# A nanobody against a Polaromonas RelE/ParE family toxin

The nanobody covers a mostly helical surface on its target, a type II toxin-antitoxin system RelE/ParE family toxin from Polaromonas sp. Exposed hydrophobic side chains lie among aspartates and glutamates there, with a histidine from a strand close by. All structures and binding effects described here are computed, and none is measured.

Target sequence: MAGIKPALHSPQASVDIENTIDYYLVEAPHMVEHFVDALENAIAHIQRSPGTGSPRYAVELNIPGLQFWTLANFPFSLFYMEHDDHLWVVRLVHMSRDIPPSLQAGVV

Starting nanobody: EVQLVESGGGLVQAGESLRLSCAASGSLSDFRFVGWYRQPPGKQREGVAAIVRQIWIAYAESVKGRFAISKANAKNTVYLQMNSLRPEDTAVYYCKVSIGSDSYWGQGTQVTVSS

In silico complex, binder last:
């Protein structure tokens, strides 16, 4: 079988995801599972096709290999890097914001 | 089909604790989502706490630090430990689980916190 790399999450990405779920639990309870579905679909996509993400910020932030994939129907982008044996999910970032300097902390 | 039965609700005084239980007829390790919701009197149902994909634990901001969701896979039971209860926590509390594309709800358990 062709190898599908496991997706591992930075601590910062895990916090981003949990904060987003926290937000939806109160503000739009019906959207919680829709958000989780969109997140899982995005992760599955980058596992199948890791090279299809946008590299737009890699040069600007001097983070070679940084890519992102936007969640379907949600204003969040999943930032990730492909490593030899896994995908590293760096952050989940709301699309209305400039990319924060703290993104570099998640690449480790 | 998954059957869910909540228990542990009741009348308590502000500052006290309760532990809610939700017994499931299915294996908890198969659930992609387990969560607690509540419906305060005269208000819409709101989310309280969830365990998502066995790894993400999330809480409504109003309950962070006071409530803790957990599960015991061997007992097929989800718990909500509710500490430092306040009158605004008064609500019917519901357990929800999802497996595959299907969602299941319990019948609810009343929690009443007197001032």

Numbering runs sequentially along each chain, without an antibody scheme. Substitutions are always in the nanobody, and each mutant is compared with the parent, the best design at that point.

## I57H/A58Y

With I57H/A58Y, the predicted association with the target seems to deteriorate sharply. In the parent's CDR2, I57 grazes target E18, while A58 rests against target I21 and D22. The mutant cannot be placed reliably on the toxin. A tyrosine may be too large for the space an alanine fills, though the histidine could also contribute.

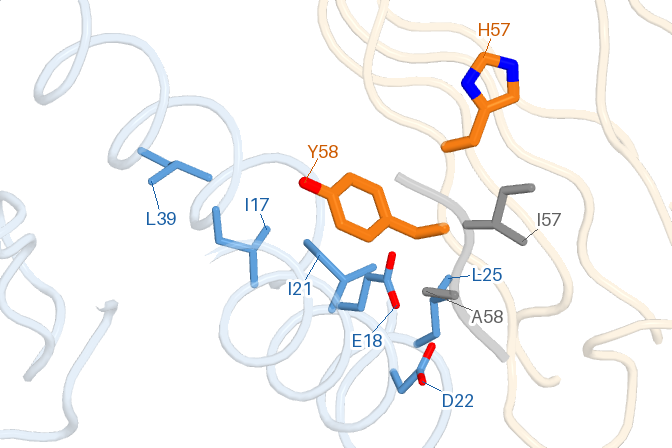
Positions of I57H/A58Y near target E18, I21 and D22, with old side chains in gray, new ones in orange and target residues in blue. Here and below, any dashes link polar atoms that lie close in one sampled model; the text follows the consensus of the predictions, so the two can differ.

## W56F

Next is W56F, and predicted affinity for the target worsens. W56 in CDR2 lies against target H9, I17, I21 and L39, a largely hydrophobic patch suited to a broad ring. With phenylalanine, no dependable binding geometry emerges. The smaller ring may cover too little of the patch in this parent.

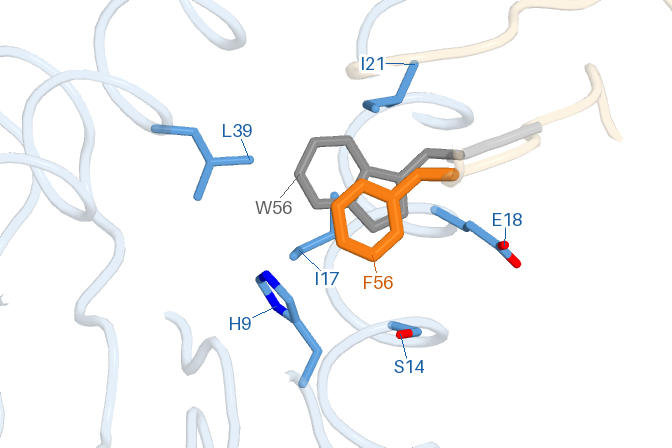
W56F beside target H9, I17, I21 and L39.

## A50T

Binding after A50T is predicted to be worse than that of the parent. A50 in CDR2 makes only glancing contact with target L25, and the mutant's position on the target is uncertain. Threonine adds a branch and a hydroxyl, which may fit poorly beside a leucine.

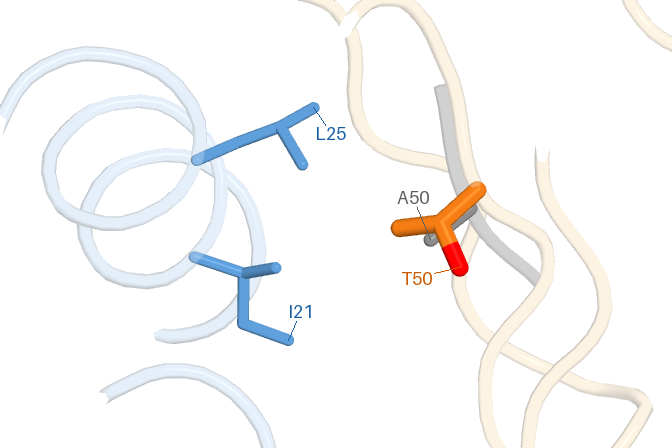
A50T beside target I21 and L25.

## R32H/S98R

With R32H/S98R, the modelled association seems to weaken. R32 in CDR1 forms salt bridges with target D37 and E40, and S98 in CDR3 hydrogen-bonds to target E33. The mutant has no well-defined pose. Histidine is shorter than arginine and mostly neutral, while an arginine at 98 may be too long despite its complementary charge. Either could be responsible.

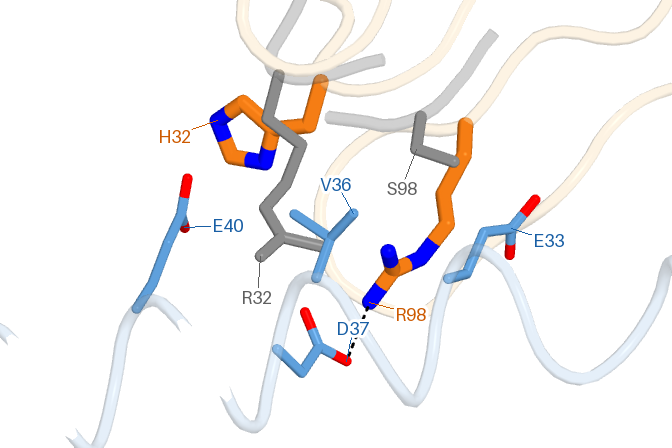
R32H/S98R near target E33, D37 and E40.

## R32N/I57L

For R32N/I57L, computed affinity for the target drops. Asparagine cannot reproduce the ionic pairing of R32 with target D37 and E40, whereas leucine is a conservative replacement at a position that only brushes target E18. The lost charge is a plausible cause, but the mutant offers no trustworthy complex to inspect, and the substitutions are not separated.

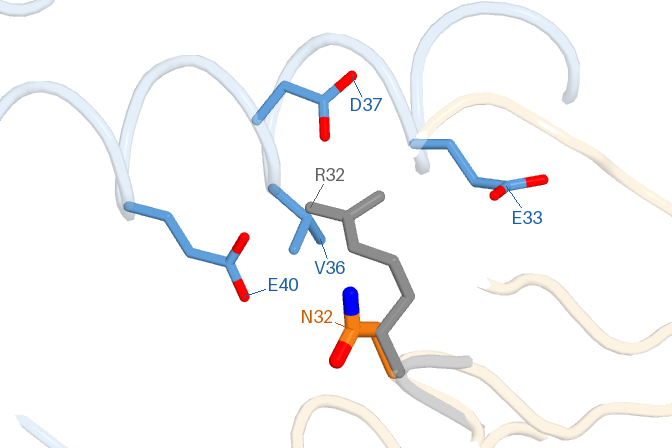
R32N near target D37 and E40, with the mutant laid onto the earlier design's pose.

## R53F/S103D

Binding after R53F/S103D is expected to be far worse than that of the parent. R53 in CDR2 lies along target V36 and E40 and forms a salt bridge with the latter. S103 in CDR3 sits at the fringe of target E33. The mutant's placement is unresolved. It trades a positive charge for a bulky ring and adds a negative charge, and either might be unwelcome on this acidic stretch.

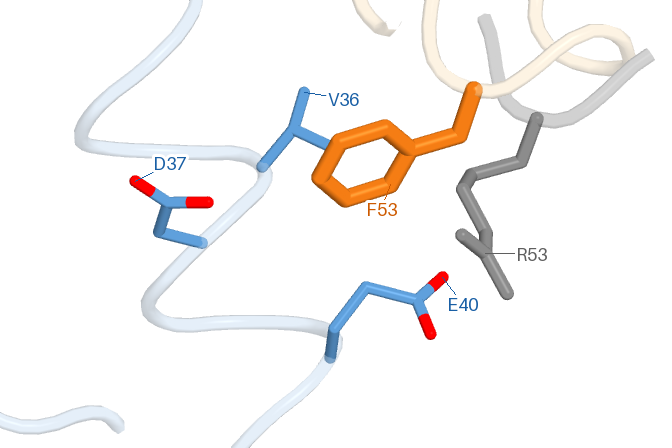
R53F beside target V36, D37 and E40.

## F33P/Y59R

With F33P/Y59R, the predicted association seems to fall away steeply. F33 in CDR1 presses against target V32 and E33, and Y59 in CDR2 hydrogen-bonds to target D22 through its backbone. The mutant settles into no convincing pose. Proline restricts the backbone and may distort CDR1, although an effect of the arginine cannot be excluded.

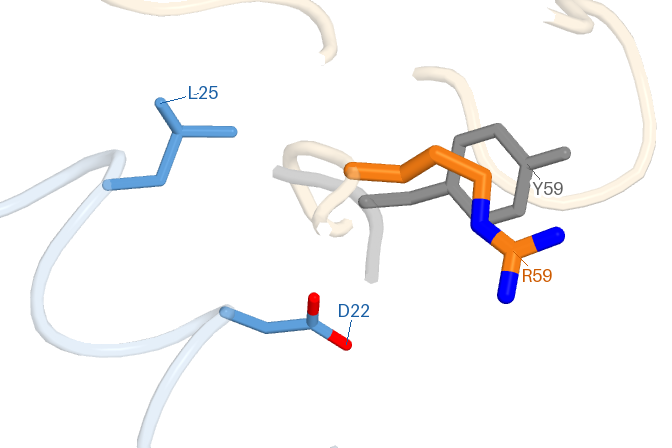
Y59R beside target D22 and L25.

## W56L

For W56L, predicted affinity for the target worsens greatly. The tryptophan's contacts with target H9, I17, I21 and L39 give way to an uncertain pose. Leucine fares worse than phenylalanine does in the same parent, suggesting that a flat aromatic surface matters here beyond hydrophobicity alone.

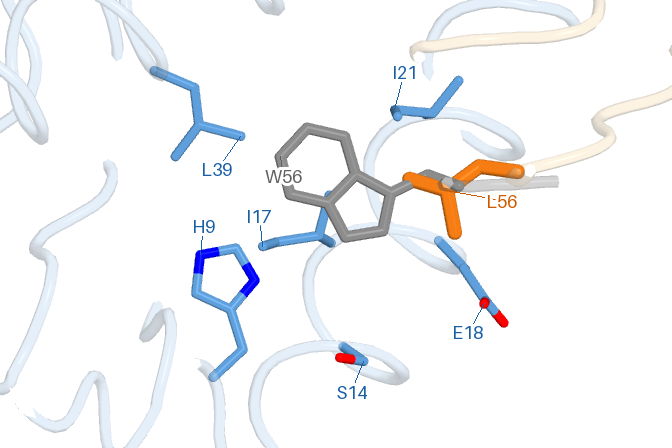
W56L beside target H9, I17, I21 and L39.

## A58Y/Y59K

Binding after A58Y/Y59K is modelled as much weaker than that of the parent. A58 normally sits against target I21 and D22, next to the backbone hydrogen bond from Y59 to D22, and the mutant has no reliable arrangement on the target. A58Y again accompanies a large loss, which is consistent with crowding at 58 without isolating it.

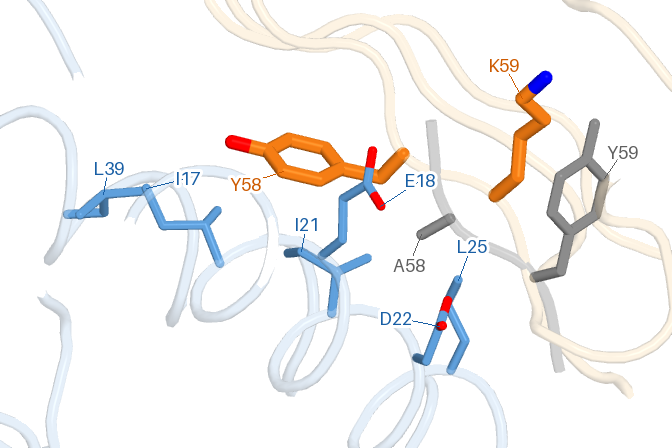
A58Y/Y59K near target I21, D22 and L25.

## R32K

With R32K, the predicted association with the target seems to improve. Lysine keeps the positive charge that histidine and asparagine give up, yet it makes no persistent target contact, whereas arginine pairs with target D37 and E40. The contacts therefore do not explain the gain. R32K is carried forward into the new parent.

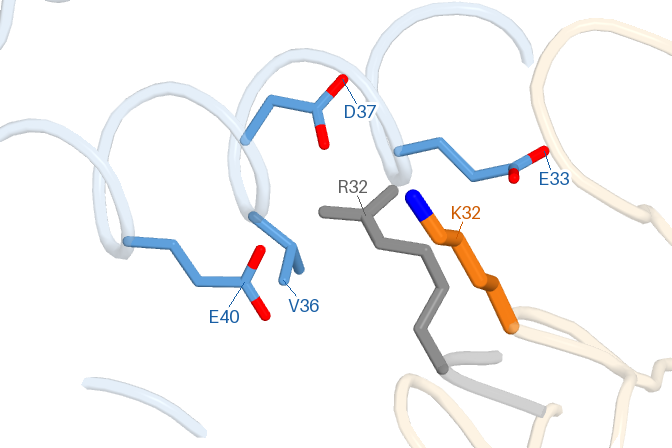
R32K near target D37 and E40.

## I55G/A58G

Next is I55G/A58G, and computed affinity for the target improves. In CDR2, I55 has no lasting target contact, while G55 just reaches target E18. Where A58 rests on target I21 and D22, G58 only skims these residues and L25.

The neighbors rearrange as well. Nanobody I57 gains a backbone hydrogen bond to target E18, and Q54 now lies against target E40 and hydrogen-bonds to it. R53 loses its packing against target V36 and E40, along with a salt bridge to D37. The glycines may let the loop settle differently on the helices, though neither can be credited alone. Both are carried forward.

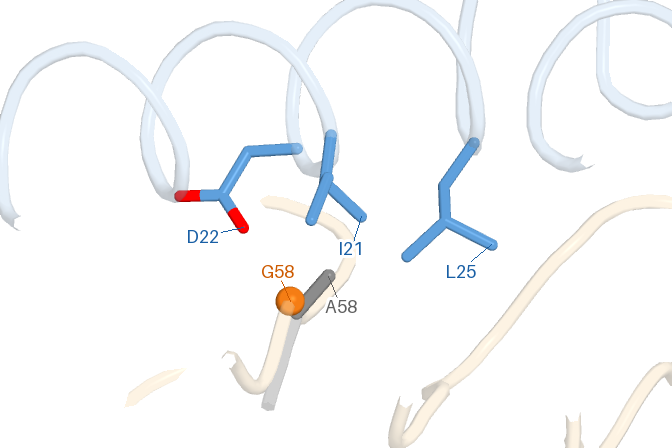
A58G beside target I21, D22 and L25.

## Y59M

Binding after Y59M is predicted to be on par with that of the parent. Methionine keeps the same hydrogen bond to target D22. That bond comes from the backbone, which probably explains why the tyrosine ring is dispensable. The parent retains Y59.

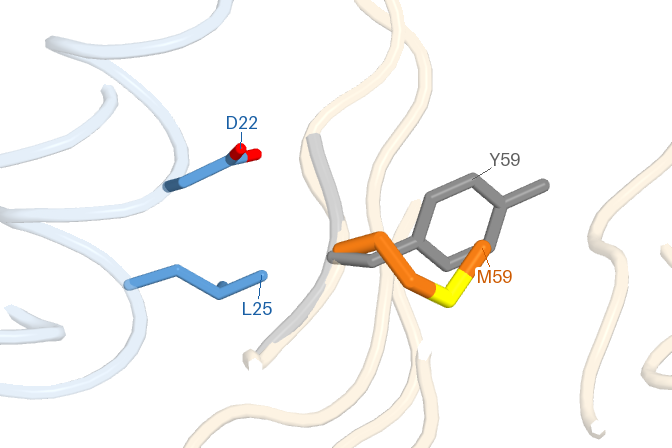
Y59M beside target D22 and L25.

## G58Y/K96N

With G58Y/K96N, the modelled association seems to deteriorate severely. G58 lies lightly against target I21, D22 and L25, and K96 in CDR3 forms a salt bridge with target E33. The mutant cannot be positioned with confidence. Crowding at 58 and loss of the charge pair are both plausible causes, and the parent is unchanged.

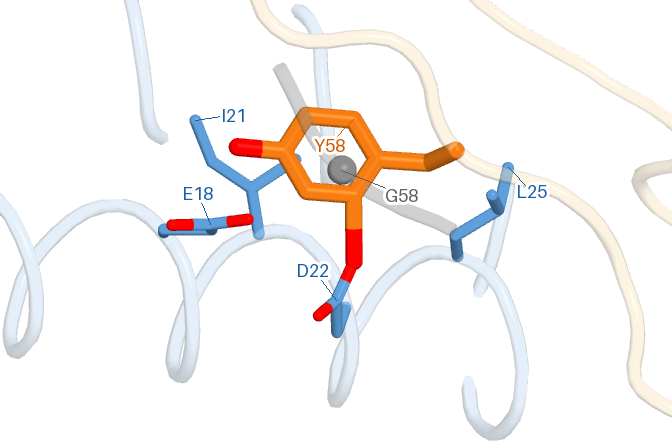
G58Y near target I21, D22 and L25.

## F33V/W56F

For F33V/W56F, predicted affinity for the target rises. V33 preserves the contacts of F33 with target V32 and E33. F56 covers target H9, S14, I17 and E18 as W56 does in this parent, but no longer reaches L39. Nanobody K32 also comes to lie against target E33, V36 and D37.

W56F alone is unfavorable in the starting design, so its effect may depend on the glycine-containing CDR2, or a benefit from F33V may outweigh its cost. This mutant cannot distinguish the two. It becomes the parent.

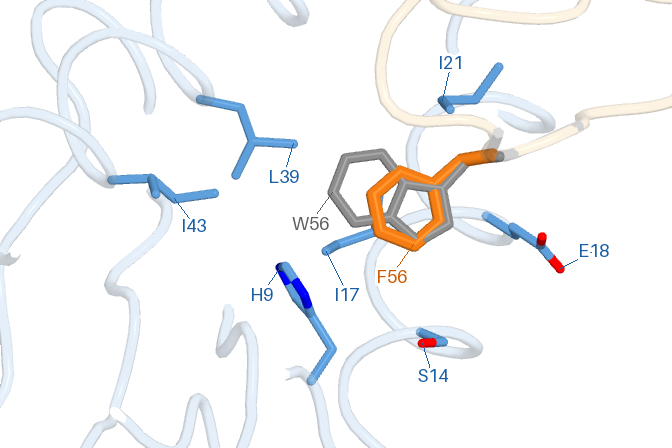
W56F near target H9, S14, I17, E18 and L39.

## R53S/S103A

Binding after R53S/S103A is expected to match that of the parent. S53 gives up the arginine's salt bridge with target E40 and only brushes V36, while A103 loses the serine's faint contact with target E33. The salt bridge seems to add little in this parent, unless the alanine offsets its loss. Neither substitution is kept.

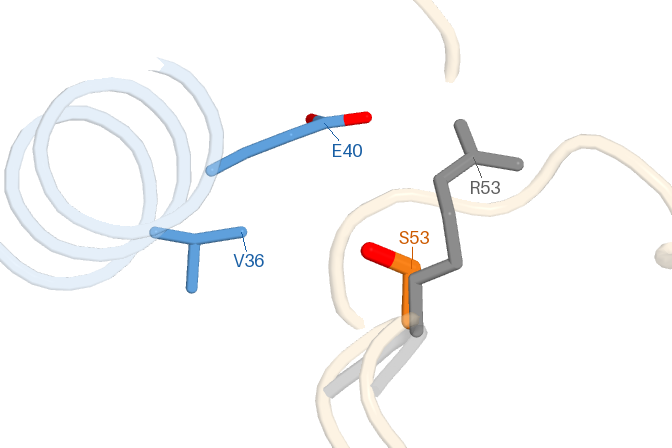
R53S beside target V36 and E40.

## Q54M/S103E

With Q54M/S103E, the computed association seems to strengthen. In this parent, Q54 makes only marginal contact with target V36, L39 and E40. M54 nestles against L39 and E40, restoring hydrophobic contact with the leucine that F56 does not reach. E103, in place of a serine that grazes target E33, puts a negative charge close to that glutamate, which would ordinarily be unfavorable. The contacts point toward methionine, but its share is not isolated. Both substitutions enter the parent.

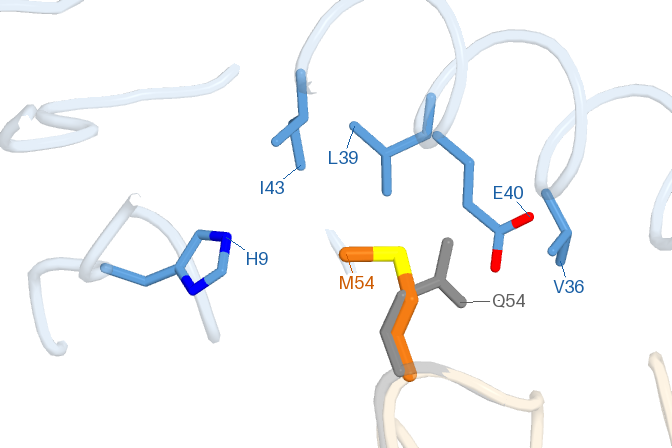
Q54M beside target V36, L39 and E40.

## M54N

For M54N, predicted affinity for the target declines. Asparagine loses the methionine's packing against target L39 and E40 and keeps only a slight touch on E40. This single substitution supports the inference that a long, nonpolar side chain suits position 54 better than a short, polar one. M54 stays.

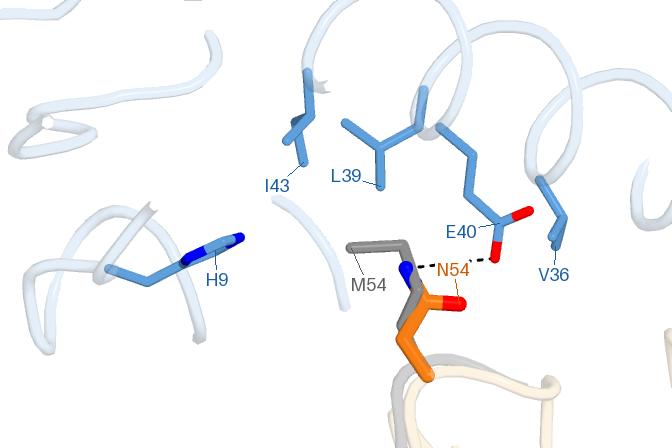
M54N beside target L39 and E40.

## The resulting design

The best design carries R32K/F33V/Q54M/I55G/W56F/A58G/S103E. It is predicted to bind far better than the starting nanobody, and its interface is modelled with confidence.

Final nanobody: EVQLVESGGGLVQAGESLRLSCAASGSLSDFKVVGWYRQPPGKQREGVAAIVRMGFIGYAESVKGRFAISKANAKNTVYLQMNSLRPEDTAVYYCKVSIGSDEYWGQGTQVTVSS

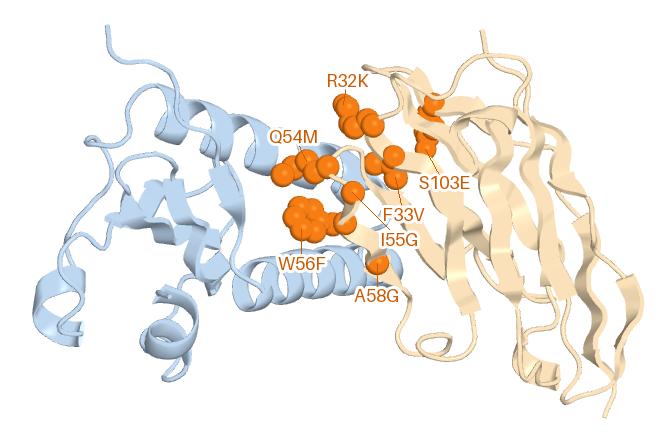
The whole final complex, with the target in pale blue, the nanobody in pale orange and side chains that differ from the start as orange spheres.

## What this target wants from a binder

The predictions favor nonpolar side chains over the target's hydrophobic patches. Nanobody M54 reaches target L39, and an aromatic ring at 56 covers target H9 and I17, with the choice of ring apparently depending on the surrounding substitutions. Valine at 33 suffices against target V32. The unchanged nanobody residues V52, against target I21 and V36, and Y37, against target L25 and P29, complete this layer.

The acidic residues are met by positive charges and hydrogen bonds. Nanobody K32 pairs with target D37, K64 with target D22, and K96 and S98 with target E33. R53 pairs with target E40 but appears replaceable by serine. The backbone at nanobody positions 57 and 59 bonds to target E18 and D22, and the predictions favor glycines at 55 and 58, tested together, in this loop.

The clearest substitutions to avoid are threonine at 50, asparagine at 54 and leucine at 56, each predicted to weaken binding on its own. Tyrosine at 58, proline at 33, phenylalanine at 53 and loss of the positive charge at 32 or 96 are also suspect, although each is seen only alongside another substitution. E103 is present in the best design, but nothing shows that a negative charge beside target E33 helps.